Mutations in a minibinder directed against V-type proton ATPase subunit H

The binder covers a mostly helical surface of V-type proton ATPase subunit H, where leucine, methionine and alanine side chains lie among polar and charged residues.

Target sequence: MDIRGAVDAAVPTNIIAAKAAEVRANLVNWQSYLQSQMISAEDCEFIKKFEVANSEEKQIILTKEGHQCAKTFLNLMAHISKEQTVQYILTLIDDTLQVMSEMMVEDIL

Starting binder, 64 residues: MSRSRSSSVEEILEEAEELAEEFLRNYRELKRRGGDDFSDELLEEVFRTLVRFLYRIVEFLRSR

Predicted structure:
Amino acid sequence: MDIRGAVDAAVPTNIIAAKAAEVRANLVNWQSYLQSQMISAEDCEFIKKFEVANSEEKQIILTKEGHQCAKTFLNLMAHISKEQTVQYILTLIDDTLQVMSEMMVEDIL
Amino acid sequence: MSRSRSSSVEEILEEAEELAEEFLRNYRELKRRGGDDFSDELLEEVFRTLVRFLYRIVEFLRSR
Repeated sequence: MDIRGAVDAAVPTNIIAAKAAEVRANLVNWQSYLQSQMISAEDCEFIKKFEVANSEEKQIILTKEGHQCAKTFLNLMAHISKEQTVQYILTLIDDTLQVMSEMMVEDIL
Repeated sequence: MSRSRSSSVEEILEEAEELAEEFLRNYRELKRRGGDDFSDELLEEVFRTLVRFLYRIVEFLRSR
């Protein structure tokens, strides 16, 4: 199977973006990961707060706890190897990148 | 004893390097043992996304 003109505009998006709603609907049981000691209590508390926060709330969290946000995503990705959970974390990272882009636009204005 | 918070961004970068190395070690071990749980495409997407996120969050934290 050869590369077929990679510029085909059919659906060049990654598989995660195309399935984001489906992936997001299967929320991760963070409490289960905490009880099995796969994640820390600090990371568990942050991610549970962050995943349910709306865009404005995420902006506030990033302003006050941006350092913790970076550490938590890195820790989760470094220690979790279940594909479904990794896919879910990717959708959260994409959401965060979008929120940071909105914050940078507001700073300009 | 005075302790200055002179480089919290640099602490994030140091921890990110350590975690990236740990991630690569775990990824290499997973591939060696089973090899089939993650597609190569997903793993590349994970790595690229993490790198982009780290640069953005560091730039964001520095600009504040």

The binder's first helix runs along the target from His67 to His79, its connecting loop meets the region around target Ser81, and its second helix crosses target Ala70, Met77, Leu90 and Met100. All structures and binding effects described here are computed rather than measured.

Variant 1. Mutating binder glutamate 45 to methionine and arginine 64 to glycine gives a predicted regression from the starting design. Glu45, in the second helix, has no stable partner, whereas the terminal Arg64 rests against target Thr63 and hydrogen-bonds to its backbone. Glycine has no side chain to offer there, but the variant cannot be placed reliably, so the cause is uncertain.

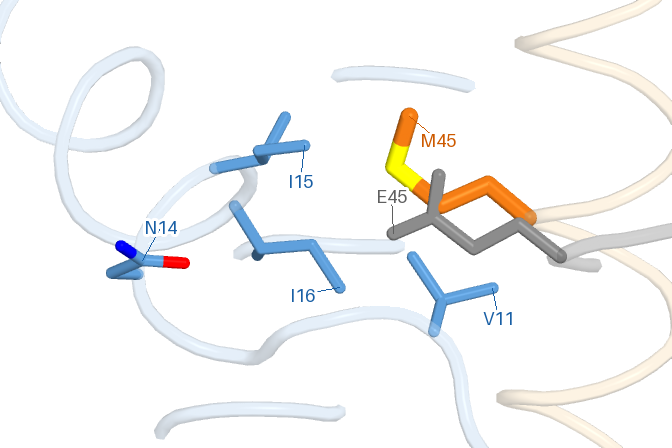
Binder glutamate 45 (gray) to methionine (orange), with target Val11, Asn14, Ile15 and Ile16 (blue). These views use one predicted model apiece and draw its polar contacts as dashes; the text goes by what most predictions agree on, which may be fewer bonds.

Variant 2. Changing phenylalanine 53 to tryptophan and arginine 64 to glutamine is expected to weaken binding greatly. From the second helix, Phe53 nestles among target Ala70, Phe73, Ile93 and Met100. No dependable arrangement emerges for the variant. The larger indole may overfill this hydrophobic site, although losing the arginine's hold on target Thr63 could also contribute.

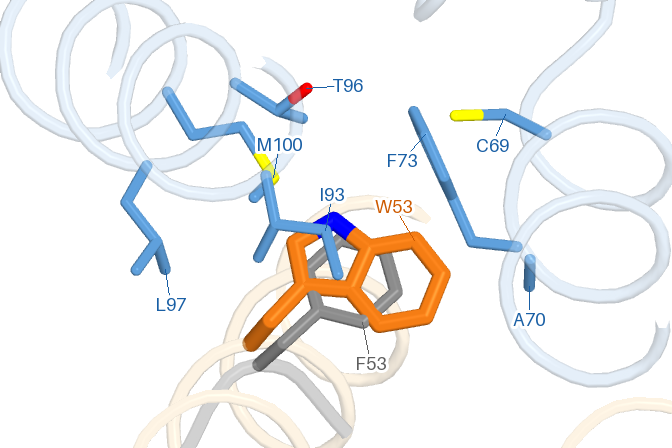
Binder phenylalanine 53 to tryptophan, with target Ala70, Phe73, Ile93 and Met100.

Variant 3. Incorporating leucine 42 to phenylalanine and leucine 54 to aspartate is predicted to reduce affinity. Both lie in the second helix, Leu42 against target Glu83 and Gln87, and Leu54 against target Leu74. Burying a carboxylate beside leucine is a plausible penalty, but the new contacts are unresolved and the two effects cannot be separated.

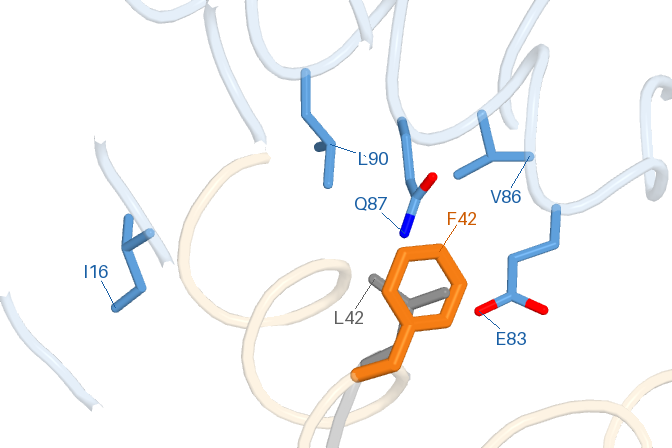
Binder leucine 42 to phenylalanine, with target Ile16, Glu83, Val86, Gln87 and Leu90.

Variant 4. Together, glutamate 45 to alanine and valine 46 to alanine leave predicted binding about where it is. Ala45 grazes target Ile16. Ala46 keeps the valine's contact with target Leu90 but not with Met77, and binder Phe23 loses target Ala78. Neither original side chain seems essential, and the starting design is retained.

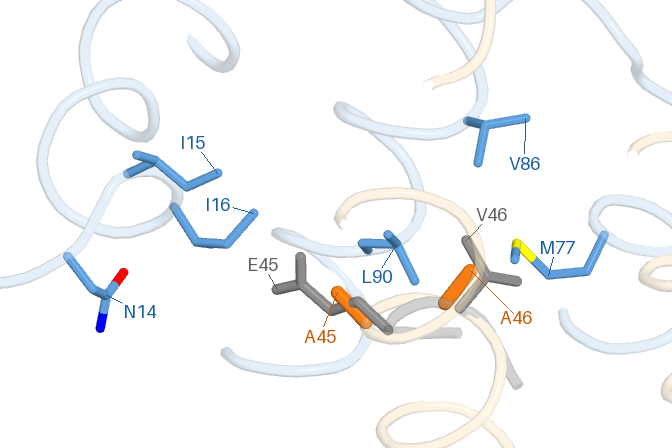
Binder valine 46 and glutamate 45 to alanine, with target Ile16, Met77 and Leu90.

Variant 5. With serine 8 to alanine and leucine 54 to isoleucine in place, the target is engaged about as well in the model as by the starting design. Ala8, in the first helix, gives up a marginal contact with target His67, while Ile54 still meets target Leu74. An aliphatic side chain of equal size apparently serves the same purpose. Neither mutation is kept.

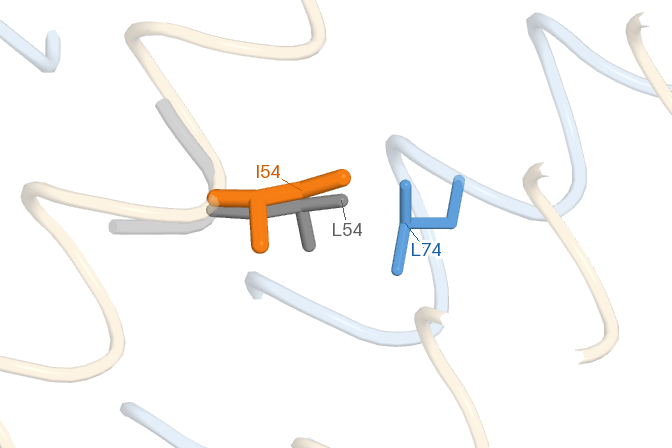
Binder leucine 54 to isoleucine, with target Leu74.

Variant 6. Mutating leucine 50 to arginine and leucine 61 to lysine gives a large predicted regression. These second-helix leucines lie against target Met77 and Gly66, respectively. The variant's position on the target is uncertain, but long cationic side chains probably suit these sites poorly, since neither partner offers a compensating charge.

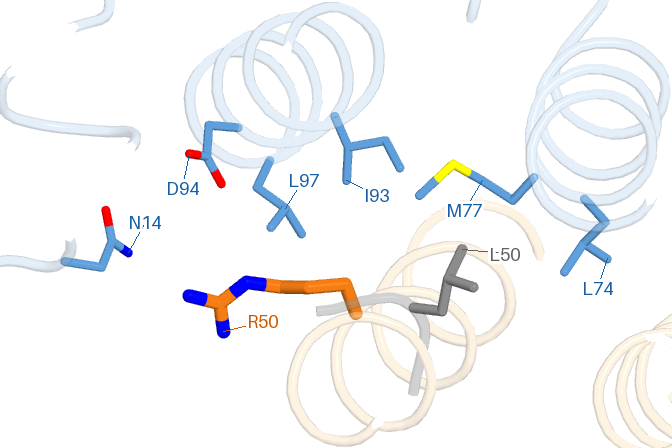
Binder leucine 50 to arginine, superimposed on the earlier design's pose, with target Leu74, Met77, Ile93 and Asp94.

Variant 7. Changing arginine 56 to tyrosine and phenylalanine 60 to isoleucine is expected to weaken binding sharply. Late in the second helix, Arg56 lies along target Leu97 and hydrogen-bonds to Ser101, while Phe60 covers target Leu62, Met100 and Met103. Isoleucine may lack the reach of the ring, though without a trustworthy structure neither mutation can be singled out.

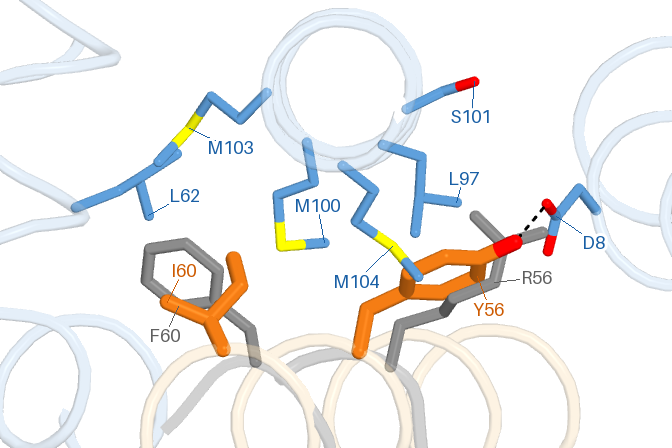
Binder phenylalanine 60 to isoleucine and arginine 56 to tyrosine, with target Leu62, Leu97, Met100, Ser101 and Met103.

Variant 8. Incorporating leucine 19 to phenylalanine and phenylalanine 23 to serine lowers the computed affinity. In the first helix, Leu19 meets target Leu74, and Phe23 spans target Met77 and Ala78. Serine would remove much of this nonpolar cover, and a ring at position 19 might crowd its site. Both explanations are tentative, as the complex is poorly defined.

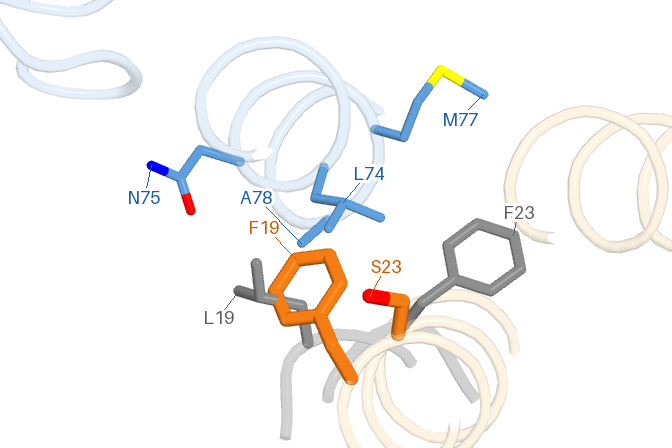
Binder leucine 19 to phenylalanine and phenylalanine 23 to serine, with target Leu74, Asn75, Met77 and Ala78.

Variant 9. In effect, arginine 56 to glutamate and arginine 64 to tyrosine push predicted binding in neither direction. Glu56 stays against target Leu97 but loses the hydrogen bond to Ser101. Tyr64 trades target Thr63 for Met103 and Asp107, hydrogen-bonding to Asp107 and to the backbone of Met103, while binder Phe23 loses target Ala78. Gains and losses may cancel, and the starting design stands.

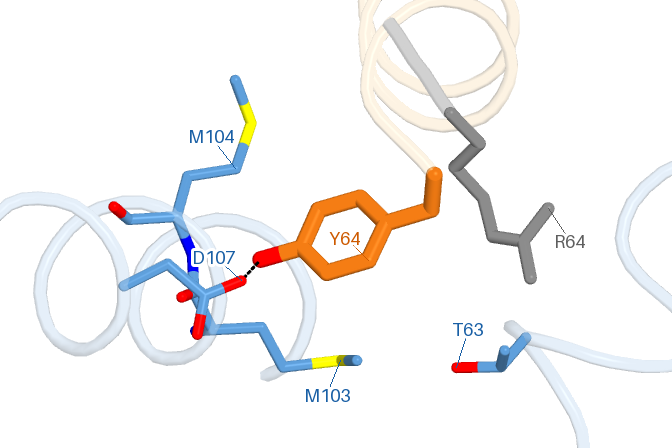
Binder arginine 64 to tyrosine, with target Thr63, Met103, Met104 and Asp107.

Variant 10. With glutamate 45 to glycine and valine 46 to glycine in place, the target is predicted to be engaged less well than by the starting design. The valine side chain that meets target Met77 and Leu90 is gone, and no clear binding mode results. Since two alanines are tolerated here, consecutive glycines may loosen the helix.

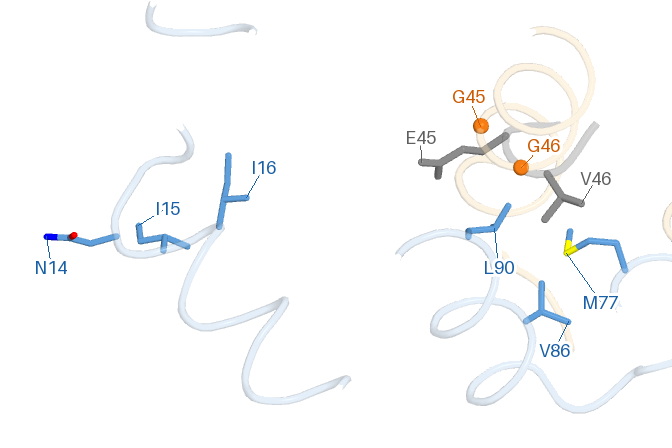
Binder valine 46 and glutamate 45 to glycine, with target Ile16, Met77, Val86 and Leu90.

Variant 11. Mutating leucine 30 to lysine and phenylalanine 53 to methionine is a step backward in predicted binding. Leu30, in the first helix, only brushes target Ser81, whereas Phe53 occupies the site around target Phe73 and Ile93. Flexible methionine may fill that space less well than a flat ring, but the modelled placement is too doubtful to confirm this.

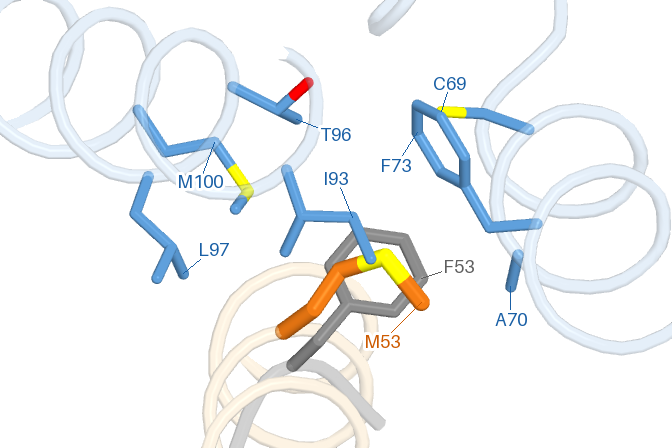
Binder phenylalanine 53 to methionine, with target Ala70, Phe73, Ile93 and Met100.

Variant 12. Changing asparagine 26 to tyrosine and glutamate 45 to lysine is expected to weaken binding. Asn26, in the first helix, scarcely reaches target Ala78, and Glu45 has no consistent partner. One mutation adds bulk and the other reverses a charge, but the new geometry is undetermined and the old contacts do not explain the loss.

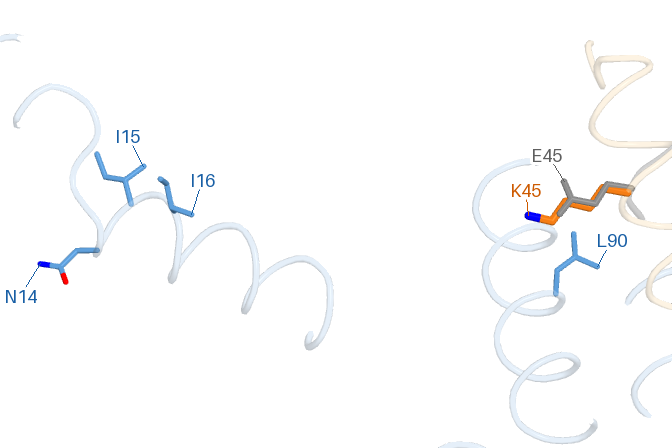
Binder glutamate 45 to lysine, with target Asn14, Ile15, Ile16 and Leu90.

Variant 13. Incorporating alanine 16 to leucine and phenylalanine 38 to methionine is predicted to boost affinity. In the first helix, Ala16 only skims target Leu74, whereas Leu16 reaches target His67, Ala70 and Lys71, plausibly filling unused space. In the loop, Met38 keeps target Ser81 and Val86 but relinquishes Lys82 and Glu83. Binder Leu19, Leu42 and Arg56 also gain contact with target Lys71, Val86 and Met100, respectively. The individual contributions are unknown, and both mutations are carried forward in the best design so far.

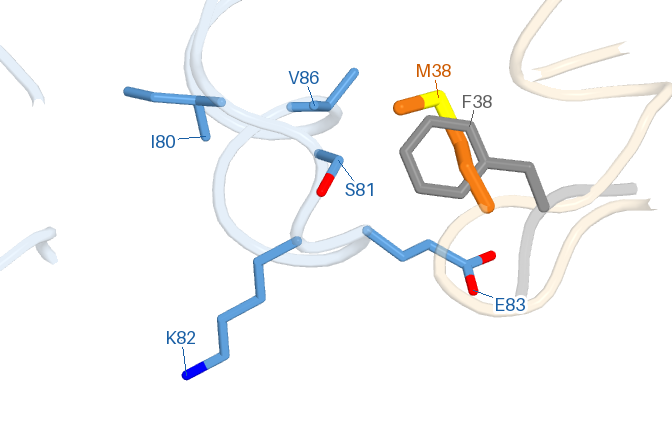
Binder phenylalanine 38 to methionine, with target Ser81, Lys82, Glu83 and Val86.

Variant 14. Together, leucine 16 to tyrosine and glutamate 45 to aspartate push predicted binding below that of the best design so far. Tyr16 loses the leucine's contacts with target His67, Ala70 and Lys71, suggesting that the ring fits poorly. Glu45 now rests on target Leu90, which the shorter aspartate hardly reaches.

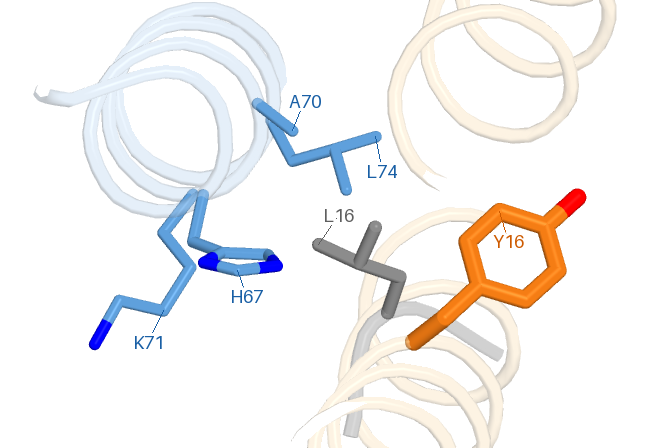
Binder leucine 16 to tyrosine, with target His67, Ala70, Lys71 and Leu74.

Variant 15. With leucine 19 to lysine and glutamate 45 to lysine in place, modelled binding is weaker than for the best design so far. Binder Lys19 keeps target Leu74 but loses Lys71, perhaps through repulsion between like charges. Lys45 still meets target Leu90, and binder Leu50 gains target Leu74, apparently without making up the difference.

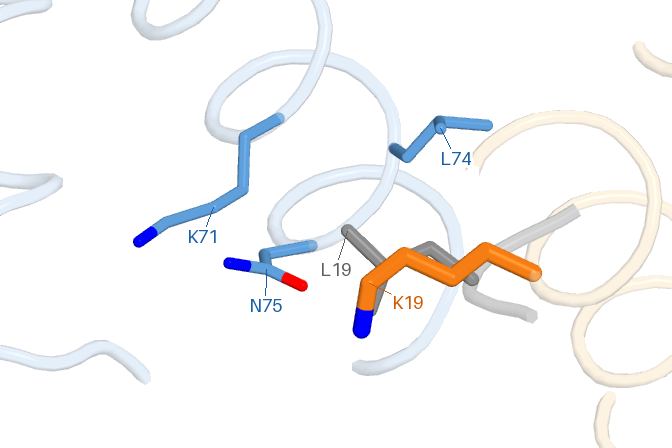
Binder leucine 19 to lysine, with target Lys71, Leu74 and Asn75.

Variant 16. Mutating aspartate 37 to glutamine and phenylalanine 60 to glutamine gives a severe predicted regression. Asp37, in the loop, hydrogen-bonds to target Ser81, and Phe60 covers target Leu62, Met100 and Met103. The variant has no reliable placement. A second large loss involving Phe60 suggests that this nonpolar patch favors the ring, although another mutation accompanies it each time.

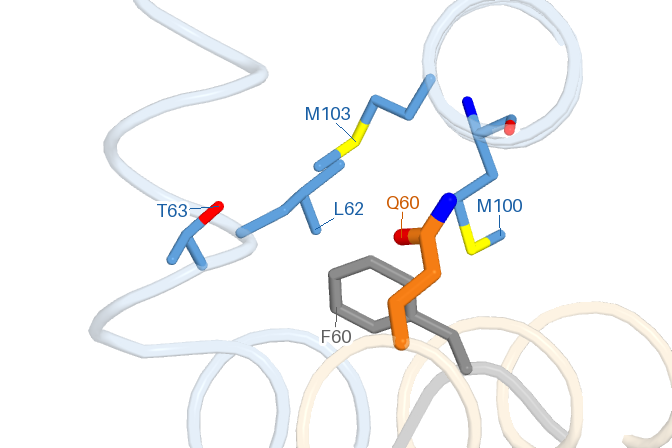
Binder phenylalanine 60 to glutamine, superimposed on the earlier design's pose, with target Leu62, Thr63, Met100 and Met103.

Variant 17. Changing phenylalanine 53 to isoleucine and leucine 54 to phenylalanine is expected to weaken binding greatly. In the best design so far, Phe53 contacts target Cys69, Ala70, Phe73, Ile93, Thr96 and Met100, and Leu54 meets target Leu74. The new contacts cannot be assigned. Both replacements remain hydrophobic, which suggests that shape matters here as well as nonpolar character.

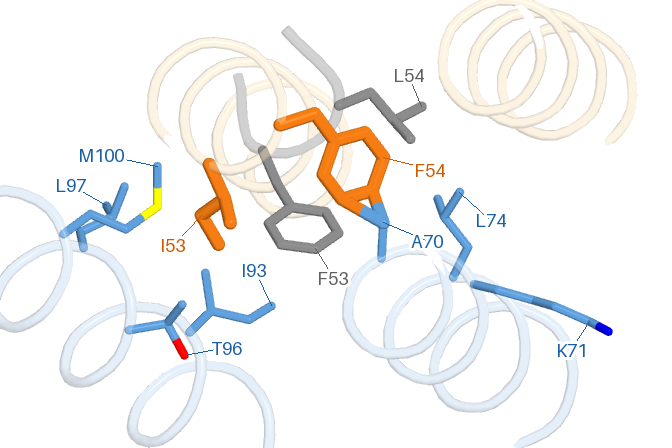
Binder phenylalanine 53 to isoleucine and leucine 54 to phenylalanine, with target Ala70, Leu74, Ile93 and Met100.

Variant 18. Incorporating leucine 16 to tyrosine and arginine 56 to valine reduces predicted affinity. Tyr16 meets target Leu74 instead of His67, Ala70 and Lys71. Binder Ile12 loses target His67, and target Lys71 loses both its salt bridge with binder Glu15 and its contact with binder Leu19, as though the ring displaces the first helix. Val56 retains target Leu97 and Met100, but its side chain cannot hydrogen-bond to Ser101.

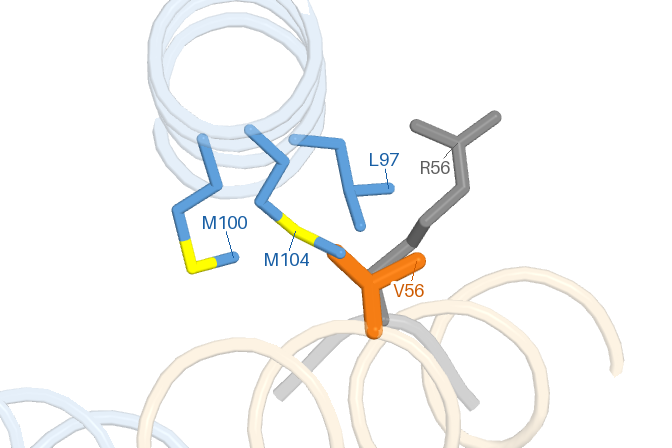
Binder arginine 56 to valine, with the old binder superimposed on the new pose beside target Leu97, Met100 and Met104.

Variant 19. Together, leucine 42 to phenylalanine and valine 46 to glycine push predicted binding far upward, and both are kept. Leu42 meets target Glu83, Val86 and Gln87, whereas Phe42 reaches target Ile15, Ile16, Lys19, Gln87 and Leu90. Gly46 loses target Met77 and only grazes target Ile16 and Leu90. Elsewhere, binder Phe23 gains target Leu74, and binder Asn26 settles against target Ala78 and hydrogen-bonds to the Met77 backbone. Binder Met38 loses target Ser81, and binder Glu45 and Thr49 lose target Leu90. Each mutation appears earlier with a different partner and a predicted loss (variants 3 and 10), so context seems to matter. Glycine may make room for the ring one helical turn away.

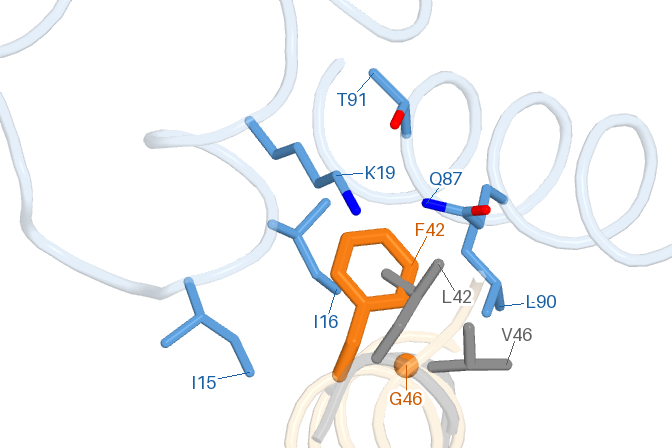
Binder leucine 42 to phenylalanine and valine 46 to glycine, with the old binder superimposed on the new pose beside target Ile15, Ile16, Lys19, Gln87 and Leu90.

The best design overall is variant 19, which carries Leu16, Met38, Phe42 and Gly46. Its interface is modelled with confidence, and its predicted binding is far better than that of the starting design.

Final sequence: MSRSRSSSVEEILEELEELAEEFLRNYRELKRRGGDDMSDEFLEEGFRTLVRFLYRIVEFLRSR

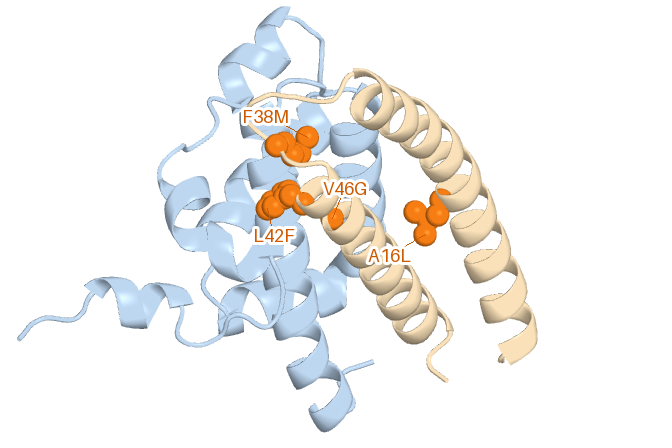
The whole final complex, with the target pale blue, the binder pale orange and the side chains that differ from the start as orange spheres.

The predictions favor a hydrophobic binder face with phenylalanines spaced along the second helix: Phe53 in the site around target Phe73 and Ile93, Phe60 over target Met100 and Met103, and Phe42, paired with Gly46, reaching target Ile15 and Ile16. Between them, aliphatic side chains at binder positions 50 and 54 cover target Leu74 and Met77. On the first helix, the favored set is Leu16, Leu19 and Phe23, along the target from Ala70 to Ala78, with Met38 in the loop against target Val86. Polar links border this face, including binder Glu15 to target Lys71 and binder Asn26 to the target backbone.

The predictions disfavor variants that replace Phe53 or Phe60, put charge at binder positions 19, 50, 54 or 61, or introduce tyrosine at 16, serine at 23 or glycine at both 45 and 46. Because every variant pairs two mutations, these cautions apply most firmly to the combinations examined.